# A nanobody against a Flavobacteriales four helix bundle protein

Target, a four helix bundle protein from Flavobacteriales (possibly a single domain of it): MKTNIPNSLRYPPIYLKAMEILQLSRHAAYTFVDDLCGLQSDGKEHPGIYFTGDMVQQSVSLGPEILKAEGQTFSEDKRHYAHRVRRLTKLLVATCERIEHSPVQSKDFLQMLKKELKLFKKLQRTWLLTL

Starting binder, a 116-residue nanobody: EVQLVESGGGLVQAGGSLRLSCAASGSTSNALSMGWYRQAPGKQRVVVASIKSDGDTWYSNSVKGRFTISRDNAKNTVYLQMNSLKPEDTAVYYCWLLNWNGDFYWGQGTQVTVSS

Predicted complex (target, then binder):
């Protein structure tokens, strides 16, 4: 059961940033769903709905992969999971770009999310040096 | 559950200033961020500004440099100082709160009208 994660004394900074990214992405996705759930004039769903799902799925995975890296005994194993986090980050950035080119009414939470991803990349570089 | 009550709206001439307040009550201890939406007549709702629990802020380009968001943690209150107001700032302003568990709340809004 997960109800509250703001205790910074128990989690590394990169993990807390990943959780911020998760909650921002979930809320951004919620706002896009209202814009994208309707059928287009040709009777098909807007392609952006699939990018929105990808965004949330990619965001959900960041925290667990960070914790897997932190939990390894050997540096080679830590680097394995850290590489997964780097790949997820690249995918998430690309997904955000695809959504940004979709016809959603408001992209403000997406812009906030993109800011947090930039900060996450900085934390990731520092984090990798500590593994 | 969280309740948000906005105040401080009103009528002001262009170039003037207003300060909006948002009092939060209820289960506010796990707030990730708070902020403001606005919705002008016939327009979509847009985010104006946000402030995280650590004090980090974000502003939309349309208000950057003119508006300042701040918070008083002791009072669970968020403020929006709006300077150099323009007629295009006319809107209903809604306070919002995003929790670490993903729950999102918003209030009933306060009207801001900027006359030329």
């Amino acid at each position: 059961m997960k109800t509250n994660i703001p205790n910074s004394l128990r989690y590394p900074p990169i993990y807390l940033k990943a959780m911020e990214i998760l909650q921002l992405s979930r809320h951004a996705a919620y706002t896009f769903v209202d814009d994208l759930c309707g059928l287009q004039s040709d009777g098909k769903e807007h392609p952006g709905i699939y990018f929105t799902g990808d965004m949330v799925q990619q965001s959900v995975s960041l925290g667990p992969e960070i914790l897997k890296a932190e939990g390894q005994t050997f540096s080679e194993d830590k680097r394995h999971y850290a590489h997964r986090v780097r790949r997820l980050t690249k995918l998430l950035v690309a997904t955000c770009e695809r959504i940004e080119h979709s016809p959603v009414q408001s992209k403000d939470f997406l812009q906030m999310l993109k800011k947090e991803l930039k900060l996450f990349k900085k934390l990731q570089r520092t984090w990798l040096l500590t593994l | 559950e969280v309740q948000l009550v906005e105040s401080g709206g009103g009528l002001v001439q262009a170039g003037g200033s207003l300060r909006l307040s948002c009092a939060a009550s209820g289960s506010t201890s796990n707030a990730l961020s708070m902020g403001w939406y606005r919705q002008a007549p016939g327009k979509q709702r847009v985010v104006v500004a946000s402030i995280k629990s650590d004090g980090d802020t974000w502003y939309s380009n349309s208000v950057k440099g003119r508006f300042t968001i701040s918070r008083d943690n002791a009072k669970n209150t968020v403020y929006l100082q709006m300077n150099s107001l323009k007629p295009e700032d006319t809107a209903v302003y809604y306070c919002w709160l995003l929790n670490w568990n993903g729950d999102f709340y918003w209030g009933q809004g306060t009207q801001v009208t900027v006359s030329s």

## The site

The site spanned two largely helical stretches of the target, L16 to H27 and Q105 to E116, together with I5 in a loop near the N-terminus. The nanobody's CDR1 and CDR3 lay mainly against the first stretch, while CDR2 and part of the framework faced the second. Numbering is sequential along each chain and follows no antibody scheme.

All structures and binding outcomes here were computed, and none was measured. Each round changed the best design so far, called the baseline, and was compared with it.

## Round 1: G102N

G102N came out far behind in the prediction. In CDR3, G102 had hydrogen-bonded through its backbone to target Q23, but the variant could not be placed with confidence. Asparagine keeps those backbone atoms, so the likely difficulty was a lack of room for its side chain or the loss of glycine's conformational freedom.

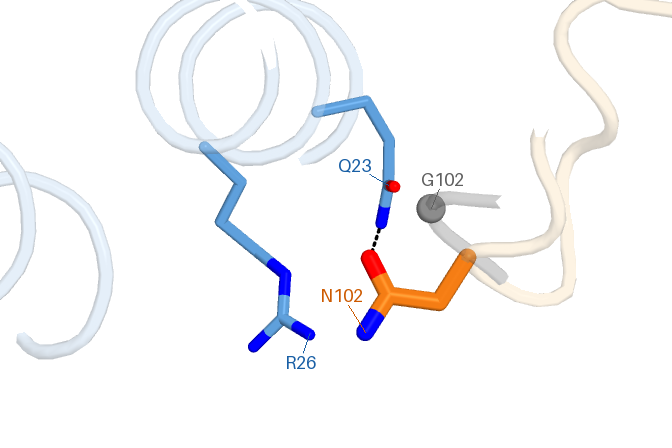
G102N beside target Q23 and R26, with the old side chain in gray, the new one in orange and target residues in blue. Throughout, dashed lines are the polar contacts of just the one model drawn; a bond that most other predictions lack is treated as absent in the text.

## Round 2: N30Q and N99H

This pair left predicted binding about the same and was not kept. In CDR1, N30 had grazed target T3 and N4, whereas the longer Q30 packed on I5. In CDR3, N99 had brushed target Q23, and H99 made no lasting contact. Binder L98 also gained packing on target L24, and binder W100 on I5, yet the added contacts brought no net benefit.

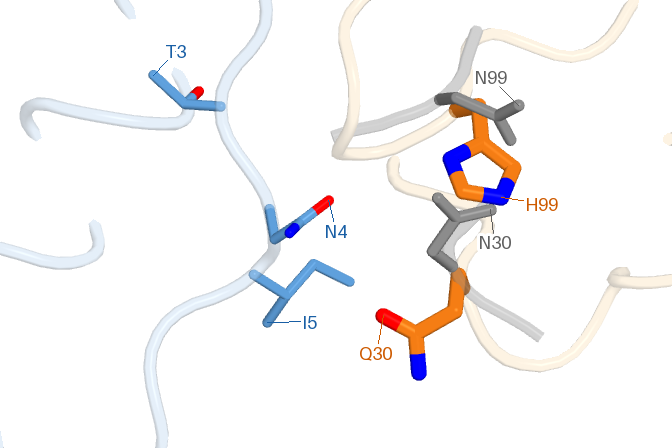
N30Q and N99H, with target T3, N4 and I5.

## Round 3: W58V

W58V was predicted to destabilize the complex severely. The broad indole of W58, in CDR2, had rested on target D108 and M112. Valine gave no reliable binding pose, probably because it was too small to cover that stretch of helix.

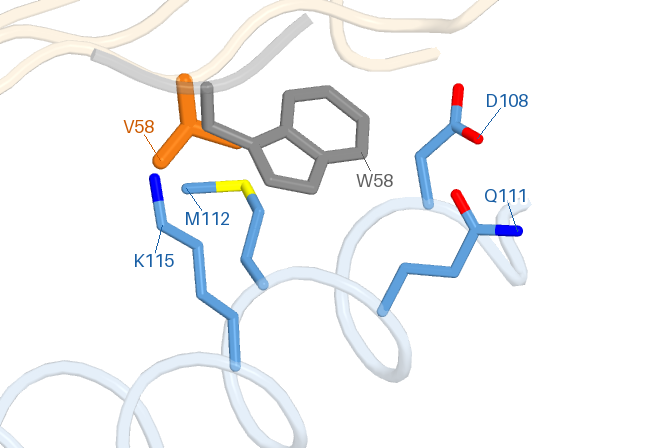
W58V, with target D108, Q111, M112 and K115.

## Round 4: F104E

The predicted effect of F104E was strongly negative. F104, in CDR3, had packed on the rings of target H27 and F109. Glutamate put a charge that is costly to bury in place of an aromatic surface, which may explain why no dependable complex emerged.

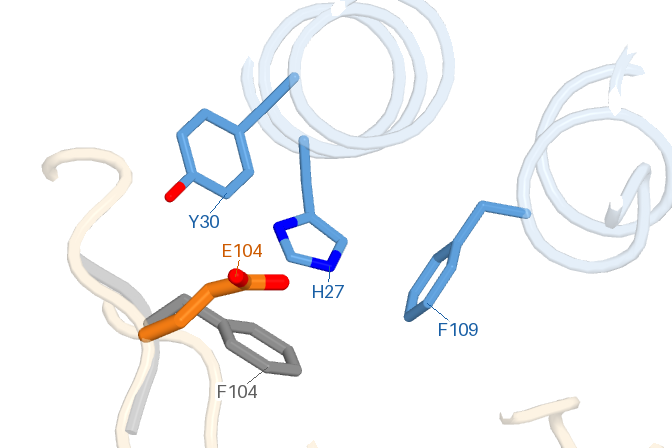
F104E laid onto the earlier design's pose, with target H27, Y30 and F109.

## Round 5: W58I

With W58I, the design fell far behind in the prediction. Isoleucine is larger than valine, but it too yielded no convincing pose in place of tryptophan's packing on target D108 and M112. Hydrophobicity alone seemed insufficient here, suggesting a need for a large, flat side chain.

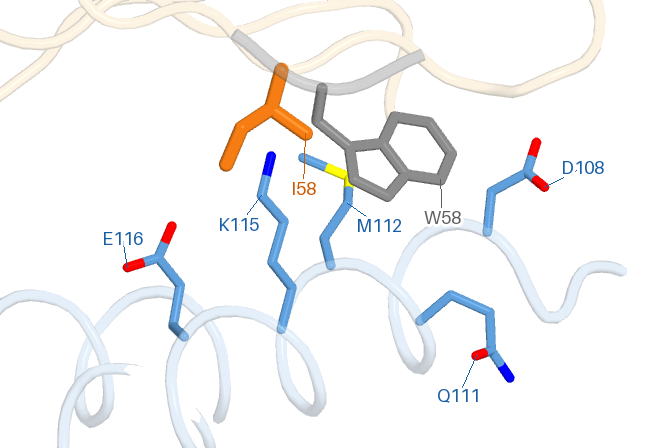
W58I, with target D108, Q111, M112, K115 and E116.

## Round 6: L98V

L98V was predicted to destabilize the complex greatly. L98, in CDR3, had packed against target Q23, and the variant's placement was uncertain. Valine is shorter and branches closer to the backbone, so it may have failed to reach the helix or disturbed the loop.

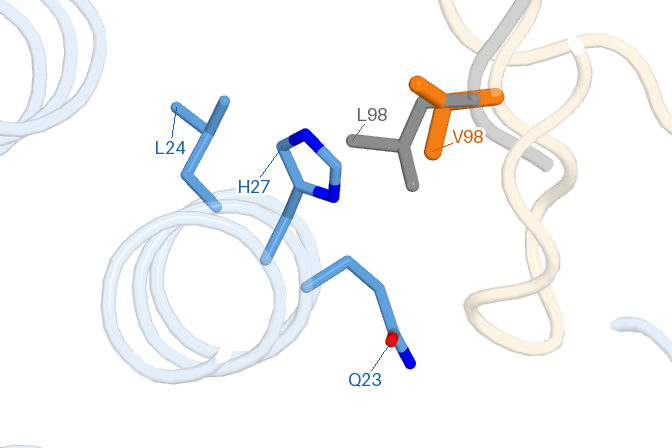
L98V laid onto the earlier design's pose, with target Q23, L24 and H27.

## Round 7: D56L

D56L had a large negative effect on predicted binding. In CDR2, D56 had formed a salt bridge with target K115 while lying near the like charge of E116. Leucine could neither repel nor pair with these charges, and it gave no trustworthy pose. The salt bridge was apparently worth more than relief from the repulsion.

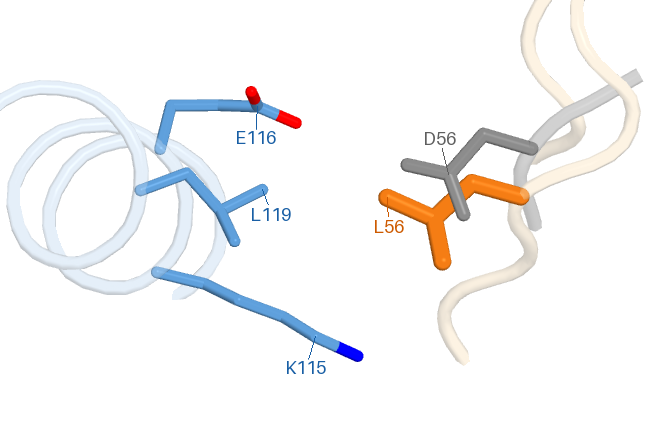
D56L, with target K115, E116 and L119.

## Round 8: L32I

L32I came out roughly level in the prediction and was set aside. L32, in CDR1, had packed on target E20. Isoleucine kept that contact and added Q23, while binder L98 picked up target L24. An aliphatic side chain of the same size seemed to serve equally well.

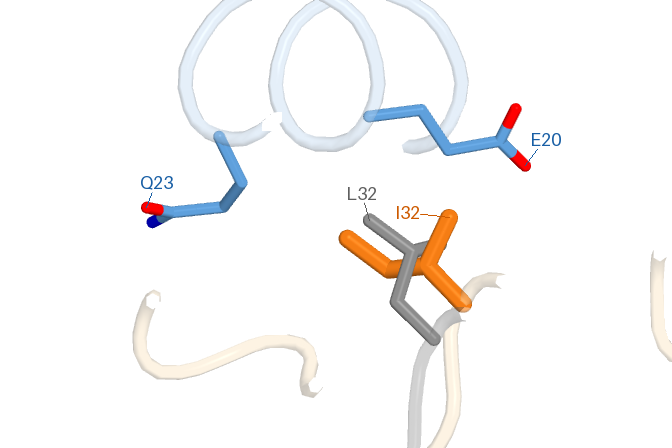
L32I, with target E20 and Q23.

## Round 9: T28I and N101Q

Together, T28I and N101Q came out ahead in the prediction and became the baseline. Position 28, in CDR1, had no steady target contact before or after. In CDR3, N101 had only skimmed target Q23 and R26, whereas Q101 made a backbone hydrogen bond with R26. That bond may have helped, but neither substitution was tested alone, so the credit could not be assigned.

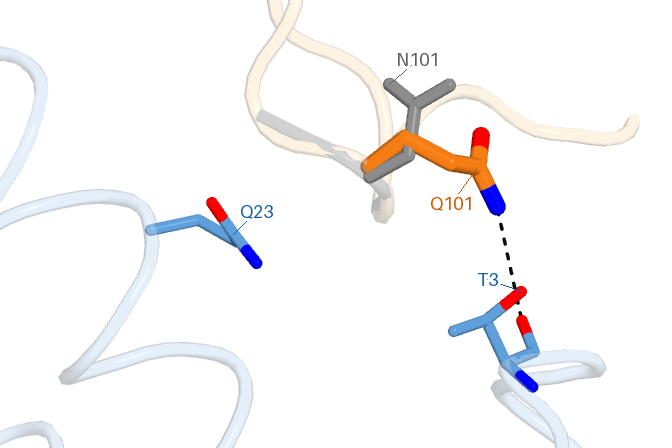
N101Q, with target T3 and Q23.

## Round 10: D56W and F104Q

D56W with F104Q was predicted to destabilize the complex sharply. The pair removed the carboxylate that met target K115 and the ring that packed on H27 and F109, and no credible pose remained. Both positions had proved sensitive to single substitutions, so either change could have been responsible.

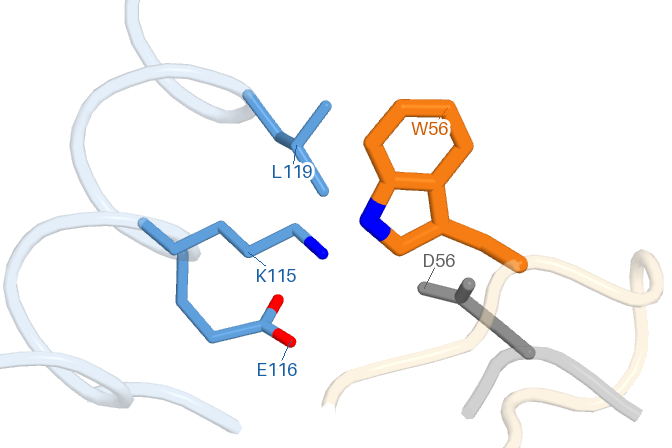
D56W, with target K115, E116 and L119.

## Round 11: K52N and G102S

The predicted effect of K52N and G102S was heavily negative, leaving the binding pose unresolved. K52, in CDR2, had formed salt bridges with target E20 and E116, linking the two stretches despite the nearby positive charge of K17. Neutral asparagine could not supply those bridges, while serine added a side chain where G102 had met target Q23. Their separate costs were unknown.

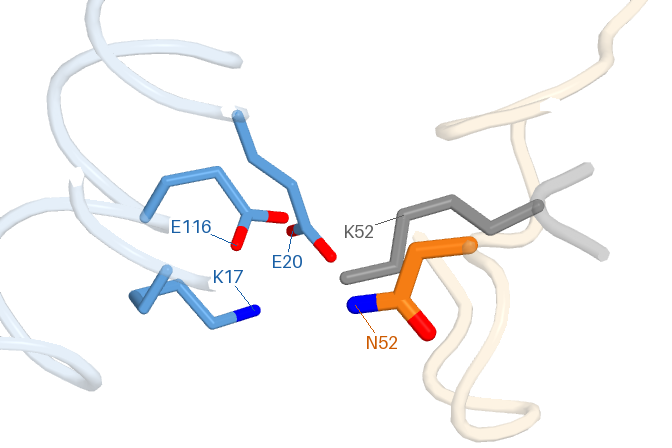
K52N, with target K17, E20 and E116.

## Round 12: N99T

N99T made no appreciable difference in the prediction and was not adopted. Threonine, like asparagine, only brushed target Q23, and binder W100 lost its packing on target P6. As in round 2, position 99 appeared to contribute little.

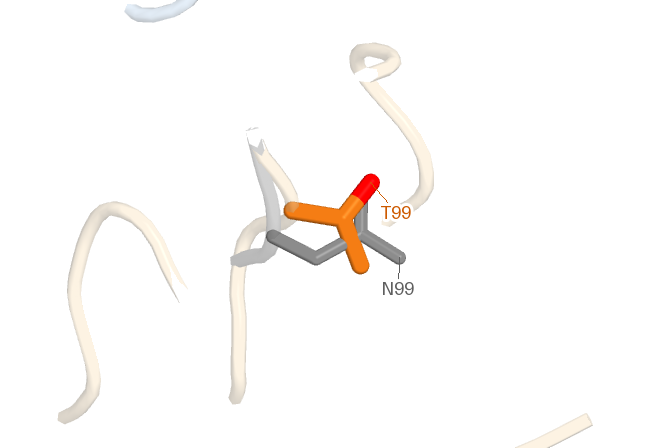
N99T, with no target residue close enough to be drawn.

## Round 13: L32P

L32P finished far behind in the prediction. In the current baseline, L32 packed on both target E20 and Q23, but the proline variant had no assured pose. Proline has less reach, lacks an amide hydrogen and restricts the backbone, so it may have distorted CDR1 in a way that isoleucine had not.

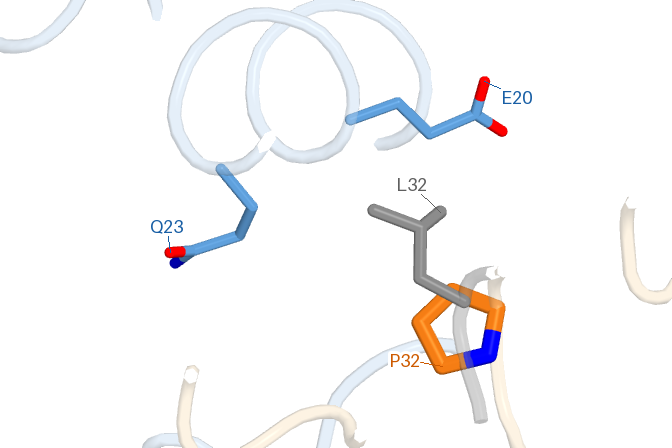
L32P laid onto the earlier design's pose, with target E20 and Q23.

## Round 14: T57V and G102L

For T57V with G102L, the predicted effect was strongly negative, and the complex could not be modelled reliably. T57, in CDR2, had made a backbone hydrogen bond with target K115, as G102 had with Q23. Valine keeps threonine's shape but lacks its hydroxyl. The bulky leucine was a plausible cause given round 1, although a cost from T57V could not be excluded.

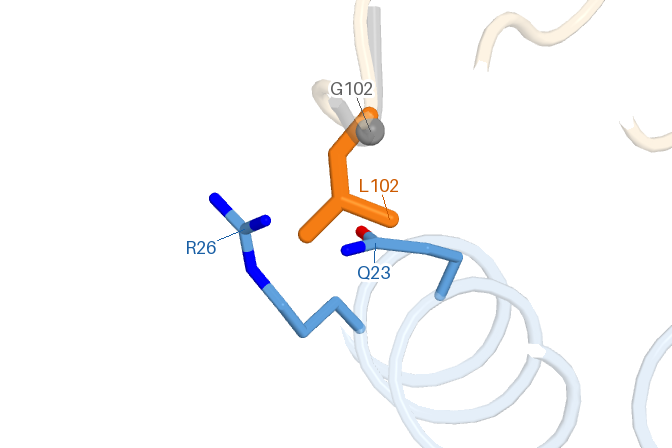
G102L laid onto the earlier design's pose, with target Q23 and R26.

## Round 15: G102R

G102R was predicted to destabilize the complex greatly. Glycine's backbone bond to target Q23 gave way to an uncertain pose. Arginine might have been repelled by target R26, but neutral replacements had also fared badly, so tight space or a glycine-dependent loop shape was the more consistent explanation.

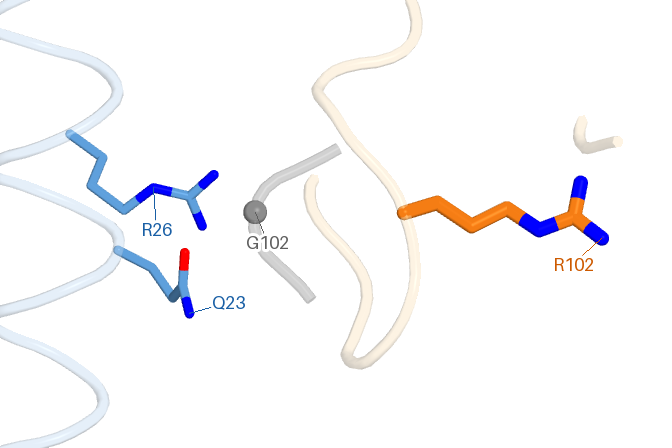
G102R laid onto the earlier design's pose, with target Q23 and R26.

## Round 16: S33Y

S33Y was predicted to stabilize the complex and was carried forward. S33, in CDR1, had made no sustained target contact. Tyrosine packed on target L24 and M112 and hydrogen-bonded to E116, reaching both stretches of the site. Binder S50 gained packing on M112, while binder V47 lost its contact with M112 and F104 lost target F109. Tyrosine probably suited this spot because its ring could cover nonpolar surface while its hydroxyl met a carboxylate.

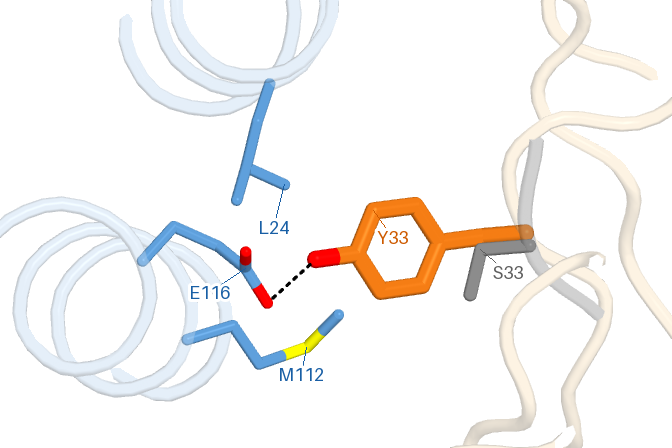
S33Y, with target L24, M112 and E116.

## Round 17: Y33E and L98Q

Y33E and L98Q came out far behind in the prediction, without a well-defined pose. Glutamate replaced the ring that lay on target L24 and M112 and presumably brought a negative charge near E116. Glutamine made the side chain that had packed on target Q23 polar. Either could have accounted for the loss.

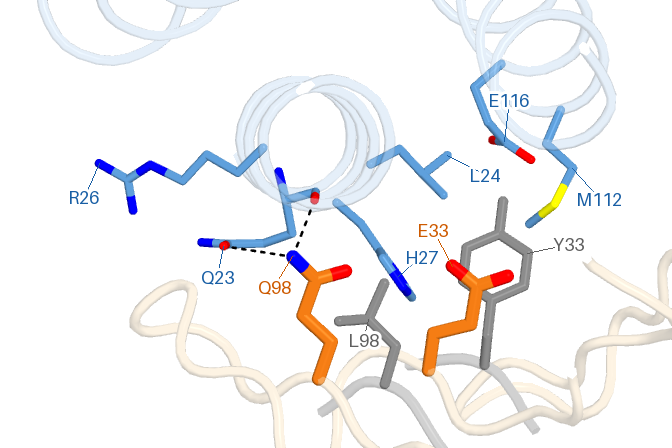
L98Q and Y33E, with target Q23, L24, R26, H27, M112 and E116.

## Round 18: N30M and L32F

The predicted effect of N30M with L32F was negative, and the baseline stood. Neither N30 nor M30 held a steady target contact. F32 packed on target E20 and Q23 as leucine had, and binder F104 regained target F109. These contacts did not explain the decline.

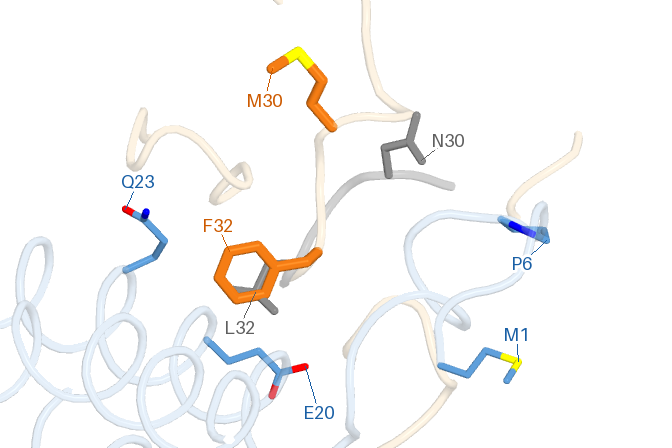
L32F and N30M, with target M1, P6, E20 and Q23.

## The final design

The best design carried T28I, N101Q and S33Y. It came out far ahead of the starting nanobody in the prediction and had a confidently modelled interface, although the bond to target R26 seen in round 9 was not among its final contacts.

Final sequence: EVQLVESGGGLVQAGGSLRLSCAASGSISNALYMGWYRQAPGKQRVVVASIKSDGDTWYSNSVKGRFTISRDNAKNTVYLQMNSLKPEDTAVYYCWLLNWQGDFYWGQGTQVTVSS

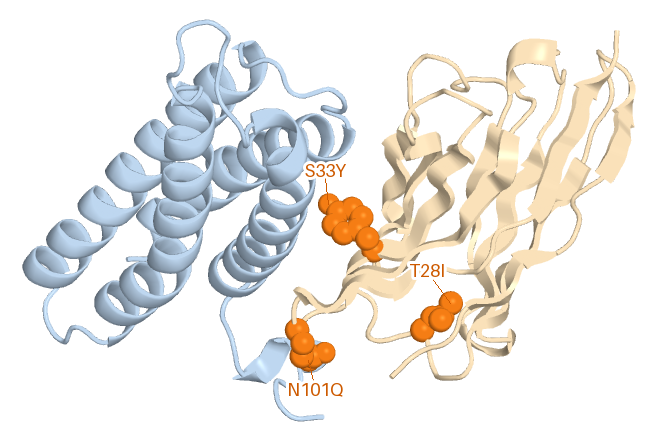
The whole final complex, with the target in pale blue, the binder in pale orange and side chains that differ from the start as orange spheres.

## What this target wants from a binder

The predictions favored aromatic side chains at binder positions 33, 58 and 104: tyrosine reaching target L24, M112 and E116, tryptophan covering D108, Q111 and M112, and phenylalanine against H27. Around target E20 and Q23, they favored leucine at binder position 98, leucine or isoleucine at 32, and glycine at 102. I28 and Q101 were supported only as a pair, and position 99 appeared tolerant.

Among the charges, the predictions favored binder D56 opposite target K115. Binder K52 bridged target E20 and E116 in the model, though it was never changed alone. Binder W100 on target I5, M19 and E20, binder W96 on F109, and framework Q44 and V47 against Q105, D108 and F109 also carried the interface but were never varied.

The predictions argued against smaller aliphatic residues at binder position 58, valine at 98, proline at 32, a negative charge at 104, loss of the charge at 56, and every side chain tried at 102. Extra contacts alone did not ensure better predicted binding. The clearest single gain came from giving a position with no steady contact a side chain that matched both the nonpolar and polar groups facing it.